Side-chain swaps in a nanobody against a Bacteroidales cupin protein

The nanobody covers a patch of loops and strands on its target, a cupin domain-containing protein from Bacteroidales. The loops supply most of the patch's charged and polar side chains, while the strands add valine, isoleucine and an arginine.

Target sequence: MTRMGQTYADLLQYRPIFEERRWGEYKVVNTAEFSNGYKSITKQLKIKSDKSISYQLHRHRNEVWTFIDGEGVLVLDDIRSVVSRGDTVTIKKGVKHVIIAELYKIIKGYIIMCPFIILEIV

Starting nanobody: QVQLQESGGGLVQPGGSLRLSCAASGLTFEPERESWYRQAPGKERELVATTYVAVNITQYADSVKGRFTISRDNAKNTVSLQMNSLKPEDTAVYYCNLEADVGDRYYDYWGQGTQVTVSS

Here is the predicted structure of the unmutated complex.
Amino acid sequence: MTRMGQTYADLLQYRPIFEERRWGEYKVVNTAEFSNGYKSITKQLKIKSDKSISYQLHRHRNEVWTFIDGEGVLVLDDIRSVVSRGDTVTIKKGVKHVIIAELYKIIKGYIIMCPFIILEIV
Amino acid sequence: QVQLQESGGGLVQPGGSLRLSCAASGLTFEPERESWYRQAPGKERELVATTYVAVNITQYADSVKGRFTISRDNAKNTVSLQMNSLKPEDTAVYYCNLEADVGDRYYDYWGQGTQVTVSS
Repeated sequence: MTRMGQTYADLLQYRPIFEERRWGEYKVVNTAEFSNGYKSITKQLKIKSDKSISYQLHRHRNEVWTFIDGEGVLVLDDIRSVVSRGDTVTIKKGVKHVIIAELYKIIKGYIIMCPFIILEIV
Repeated sequence: QVQLQESGGGLVQPGGSLRLSCAASGLTFEPERESWYRQAPGKERELVATTYVAVNITQYADSVKGRFTISRDNAKNTVSLQMNSLKPEDTAVYYCNLEADVGDRYYDYWGQGTQVTVSS
């Protein structure tokens, strides 16, 4: 359904948000809003060989990572494990994490960022 | 201002050893990763070894595994590359690299390079 003030062409020009980073790239492939006001974002990621995302945590979201290609090392609050195609990992709010691609391997995967709180429900 | 200075390069015979060092000055933050790269004449620069500082994970190019060892001295802000069993194909200029994300800013520092020549 088109709201007043938007054209049909505007809706057809929707494109996933895409960003290149020093470590690779990501593309937003889906967003969803739940009845309680929470939102989820699904990203497709590629991590270049011998690169990693920053070692970080998120206070307001969980992440579910599904690995579809490549292999690397996952560190969750200083605990190391190997990740490869077919693995699924849940990263809870507040957990420090990094994924390091193995040399000569590109990691491809999906991140579902949900649940996270953007707005409080009044 | 961060500055990187390599040392320890030189001429060595096949099978010999060298130890490269990279001293970082002006560093006020913990690096994300420190690496050694090399570039031979007529070739592209290639990664040799890297260490992810906060998690103490190291990676090596296949061509140097078992022969080269990267290490870091946090007290001196130096990263070193011990090169054993050197081969003529290891001849290159070796560069120290330091990468960091501080807040939203990305930092990428390079040294001037040090020549390593392996020749009989």

Residues are numbered sequentially along each chain, not by an antibody scheme. All structures here are modelled, and every binding outcome is a prediction drawn from them, not a measurement.

1. Against the target, the Glu32Asp/Arg33Phe mutant is predicted to perform worse than the starting design, which remains the running best. Before these CDR1 swaps, binder Glu32 rests against target Ser54, and binder Arg33 holds target Asp50 by a salt bridge and a hydrogen bond to its backbone. Phenylalanine can make neither bond, but the mutant cannot be placed reliably, and either swap may be responsible.

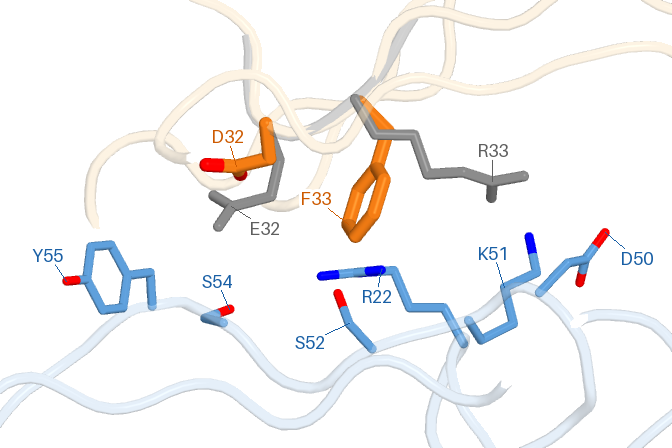
Glu32Asp/Arg33Phe laid onto the earlier pose, with old side chains gray, new ones orange and target residues, including Asp50, Lys51 and Ser54, blue. The close-ups each come from a single predicted structure, whose polar contacts are dashed; some don't hold up in repeat predictions, and the text doesn't count them.

2. The binder bearing Tyr52Phe/Asp104Glu outperforms the running best in the prediction. In CDR2, Tyr52 hydrogen-bonds to the backbone of target Asp50 and lies against target Ser52 and Ile100. Phe52 gives up the bond but extends the packing to target Asp50 and Lys51. Binder position 104, in CDR3, makes no lasting contact in either form, so Phe52 is the likelier, though unproven, cause. Both swaps are carried forward.

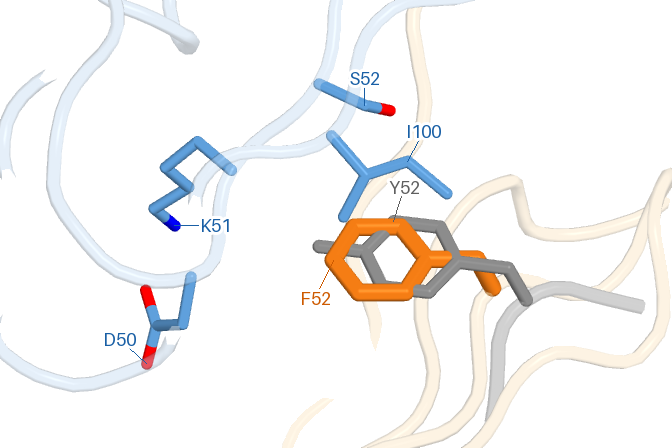
Tyr52Phe beside target Asp50, Lys51, Ser52 and Ile100.

3. With Arg33Ser/Gln59Ile, the predicted affinity for the target falls sharply. The short serine loses all of Arg33's contacts with target Asp50 and Lys51. In CDR2, Ile59 trades glutamine's hydrogen bond to the backbone of target Ala101 for packing against target Asp50 and Leu103. The new packing apparently cannot replace the lost polar bonds, though each swap's share is unknown.

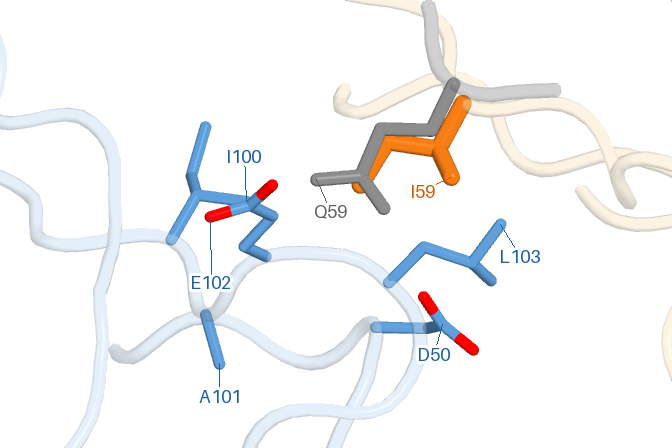
Gln59Ile near target Asp50, Ala101 and Leu103.

4. For the Phe52Trp mutant, we expect binding to be much weaker than the running best's. The model finds no dependable arrangement for the complex. Tryptophan's double ring is probably too large for the space that phenylalanine fills between the target's Asp50–Ser52 loop and Ile100.

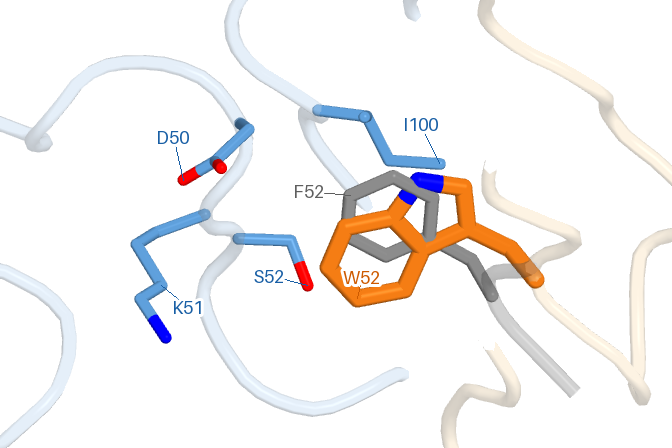
Phe52Trp with target Asp50, Lys51, Ser52 and Ile100.

5. According to the prediction, Asn56Arg/Ala100Asp makes the binder worse at holding the target. Arg56, in CDR2, keeps asparagine's backbone hydrogen bond to target Arg80, and binder position 100, in CDR3, has no stable contact before or after. Elsewhere, binder Arg33 stops touching target Lys51, while binder Ile57 reaches target Val73. These small shifts do not clearly explain the loss.

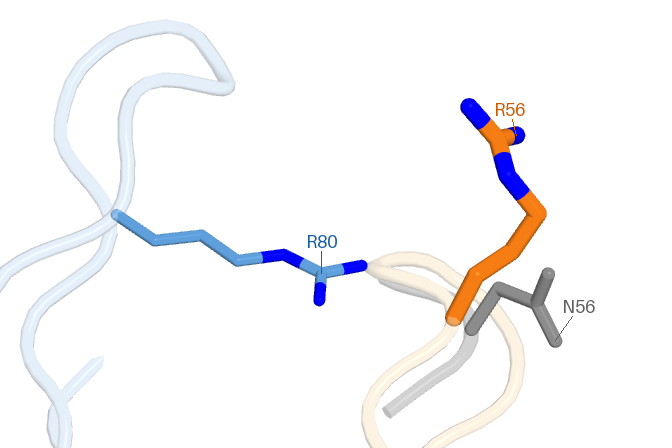
Asn56Arg beside target Arg80.

6. Computed affinity following Phe52Asp turns out far lower. No trustworthy complex emerges, so the explanation rests on chemistry. Aspartate removes the ring that covers target Ile100 and would put a negative charge near target Asp50, and both changes are probably costly.

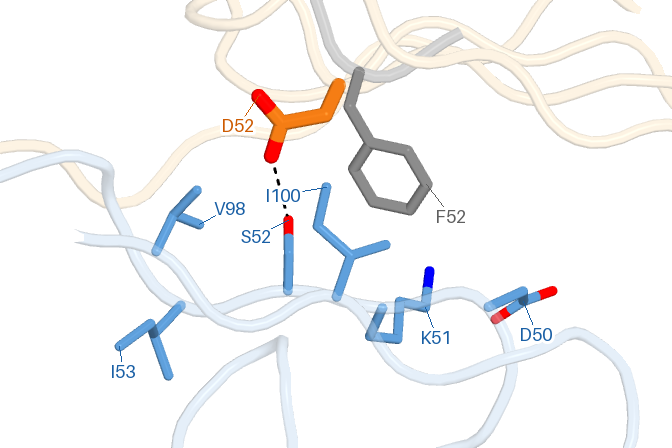
Phe52Asp among target Asp50, Lys51, Ser52, Val98 and Ile100.

7. Against the target, the Arg33Phe/Phe52Leu form is predicted to perform far worse than the running best. Its position on the target is uncertain. One swap removes the salt-bridge partner of target Asp50, and the other replaces the flat ring beside that same loop with a smaller, branched side chain. Their effects cannot be separated.

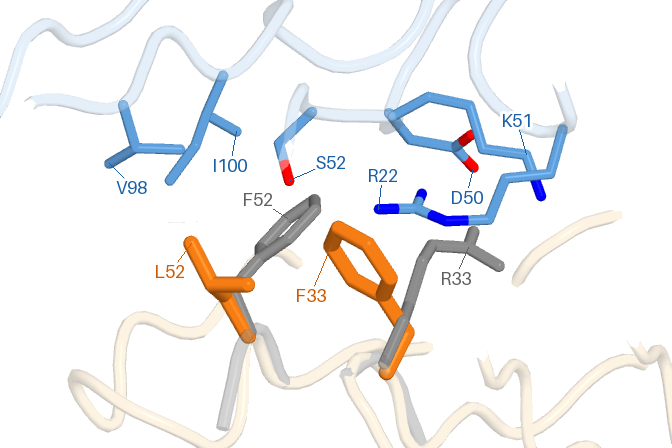
Arg33Phe/Phe52Leu laid onto the earlier pose, near target Asp50, Lys51, Ser52 and Ile100.

8. The binder bearing Gln59Glu is expected to underperform the running best by a wide margin. Gln59 hydrogen-bonds to the backbone of target Ala101. Glutamate has nearly the same shape, but its side chain cannot donate a hydrogen bond and would bring a like charge near target Asp50. Either might explain why the model fails to settle on a complex.

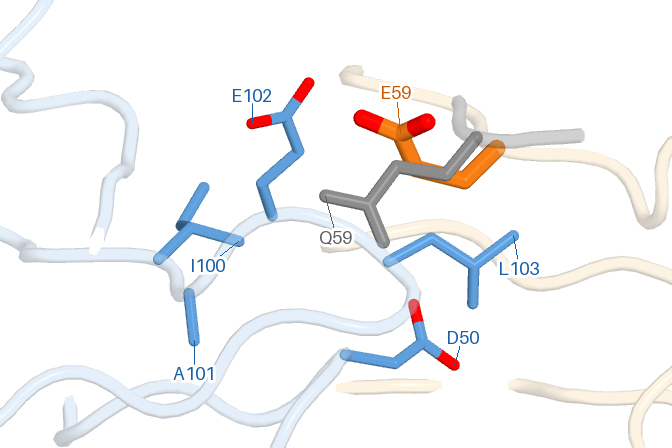
Gln59Glu near target Asp50, Ala101 and Glu102.

9. With Phe52His, the modelled affinity falls. Histidine still touches target Ile100 and hydrogen-bonds to the backbone of target Asp50, but it loses the packing along the Asp50–Ser52 loop. Binder Arg33 also loses its own bond to that backbone. Taken with the other swaps here, this suggests that a well-fitted nonpolar ring is worth more than a hydrogen bond at this position.

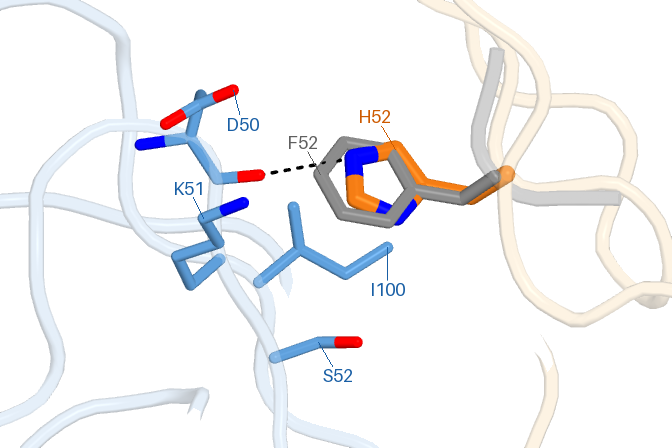
Phe52His against target Asp50, Lys51, Ser52 and Ile100.

10. For the Asn56Asp mutant, we expect binding on a par with the running best's, and the swap is not kept. The backbone hydrogen bond to target Arg80 disappears, and aspartate forms no lasting salt bridge in its place. That bond may be worth little, or a new contact between binder Glu32 and target Ser54 may offset it.

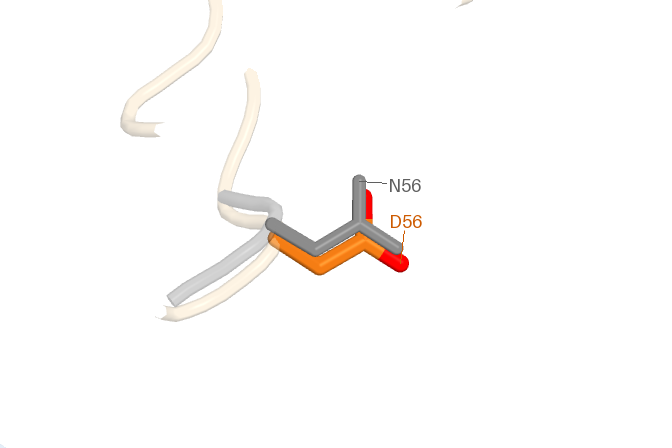
Asn56Asp, with no target residue close enough to be drawn.

11. According to the prediction, Asp101Trp loosens the binder's hold on the target. Asp101, in CDR3, both lies against target Arg22 and forms a salt bridge with it. Tryptophan keeps only the packing, which suggests that charge matters more than bulk here.

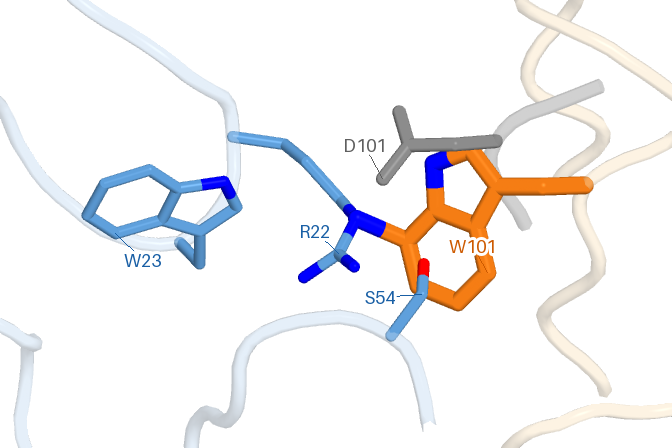
Asp101Trp near target Arg22, Trp23 and Ser54.

12. Predicted affinity following Tyr106Asp turns out higher, and this mutant becomes the running best. Tyr106, in CDR3, simply leans on target Arg22. Aspartate touches both target Arg21 and Arg22, forming a salt bridge with the first and a hydrogen bond to the backbone of the second. Target Arg22 also exchanges a salt bridge with binder Glu32 for one with binder Glu99. A better charge match to the two arginines is the likely reason for the gain.

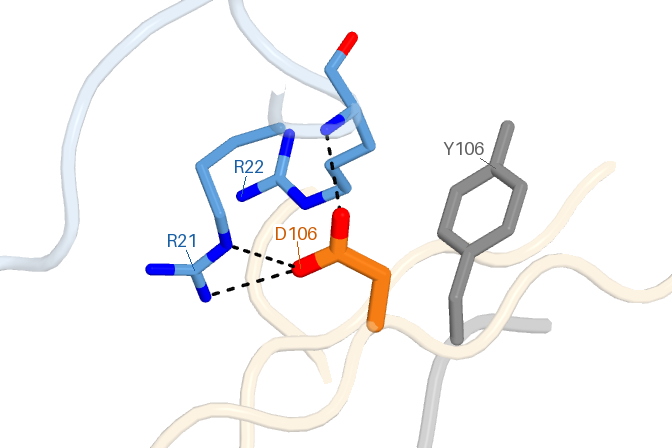
Tyr106Asp beside target Arg21 and Arg22.

13. Against the target, the Thr58Asn form is predicted to perform better than the running best, and it is carried forward. Neither side chain at this CDR2 position makes steady contact with the target, so the effect is presumably indirect. Binder Thr50 gains a hydrogen bond to target Asp50, framework Leu47 meets target Leu103, and binder Glu32 meets target Arg22, while binder Gln59 loses its packing against Asp50.

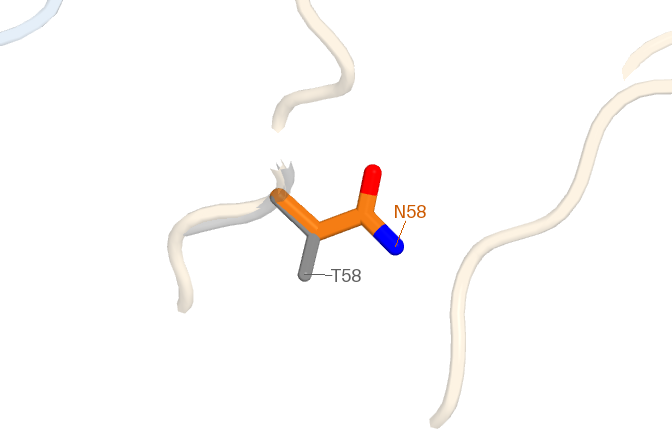
Thr58Asn, with no target residue near enough to show.

14. The binder bearing Glu99Ile falls far short of the running best in the prediction. Glu99, in CDR3, forms salt bridges with target Arg22 and Lys51, linking two separate loops. Isoleucine can pair with neither charge, which plausibly explains why the mutant has no reliable placement.

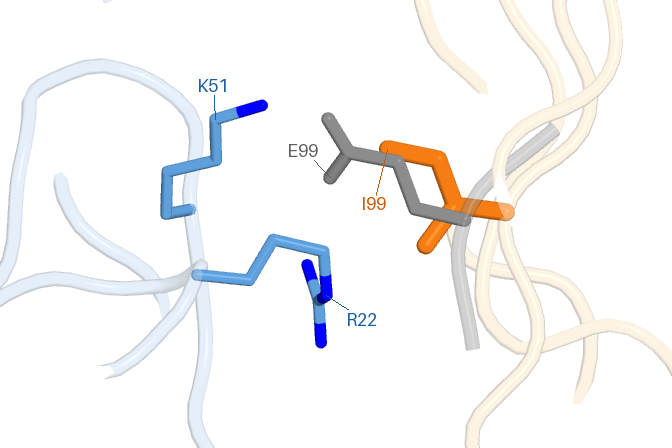
Glu99Ile with target Arg22 and Lys51.

15. With Glu104Pro, the computed affinity stays about where it was, and Glu104 is retained. The glutamate only grazes target Glu19 and Arg21, and proline only grazes Arg21. New bonds appear elsewhere, including one from the backbone of binder Gly103 to target Arg21, but bring no clear gain. The position seems to lie at a tolerant edge of the interface.

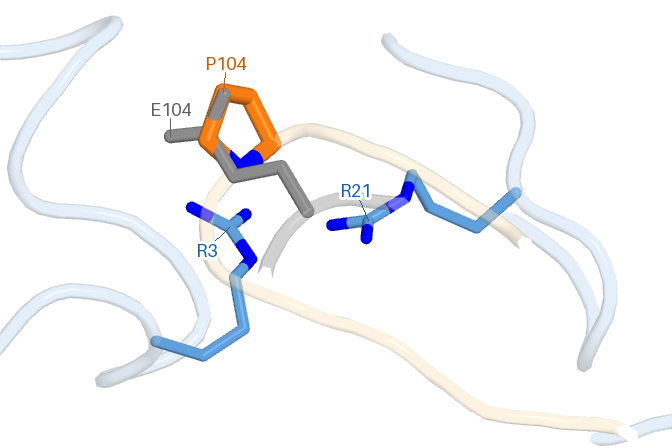
Glu104Pro near target Arg3 and Arg21.

The best design overall is mutant 13, which carries Tyr52Phe/Thr58Asn/Asp104Glu/Tyr106Asp. Its interface is modelled with confidence, and it is predicted to bind far better than the starting nanobody.

Final nanobody: QVQLQESGGGLVQPGGSLRLSCAASGLTFEPERESWYRQAPGKERELVATTFVAVNINQYADSVKGRFTISRDNAKNTVSLQMNSLKPEDTAVYYCNLEADVGERDYDYWGQGTQVTVSS

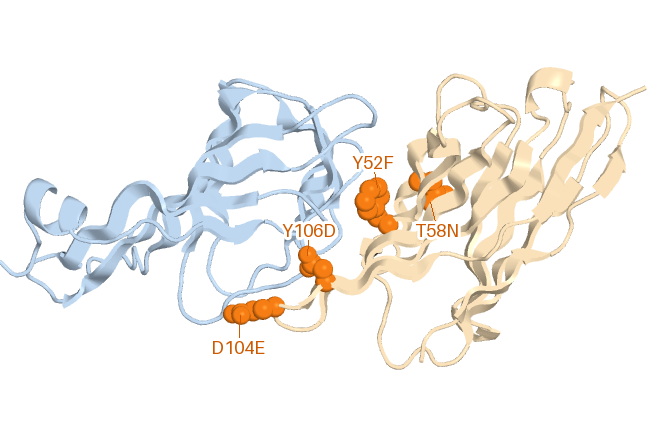
The whole final complex, with the target pale blue, the binder pale orange and side chains that differ from the start as orange spheres.

Against this target, the predictions favor an acidic CDR3, with binder Glu99, Asp101 and Asp106 facing the positive charges of target Arg21, Arg22 and Lys51. Around target Asp50 they favor hydrogen-bond donors, namely binder Arg33, Thr50 and Gln59, although Arg33 is only ever swapped alongside another residue and Thr50 is untested. At binder position 52 they favor phenylalanine, fitted between the target's Asp50–Ser52 loop and Ile100. Binder Val55 and Ile57, also untested, add nonpolar packing on the strands, and Asn58 appears to help indirectly.

Binder positions 56 and 104 tolerate some change. The swaps to avoid, according to the predictions, put a hydrophobic side chain in place of the acid at 99 or 101, an acid at 59, or a larger, polar or charged side chain at 52. Removing Arg33 is probably costly as well.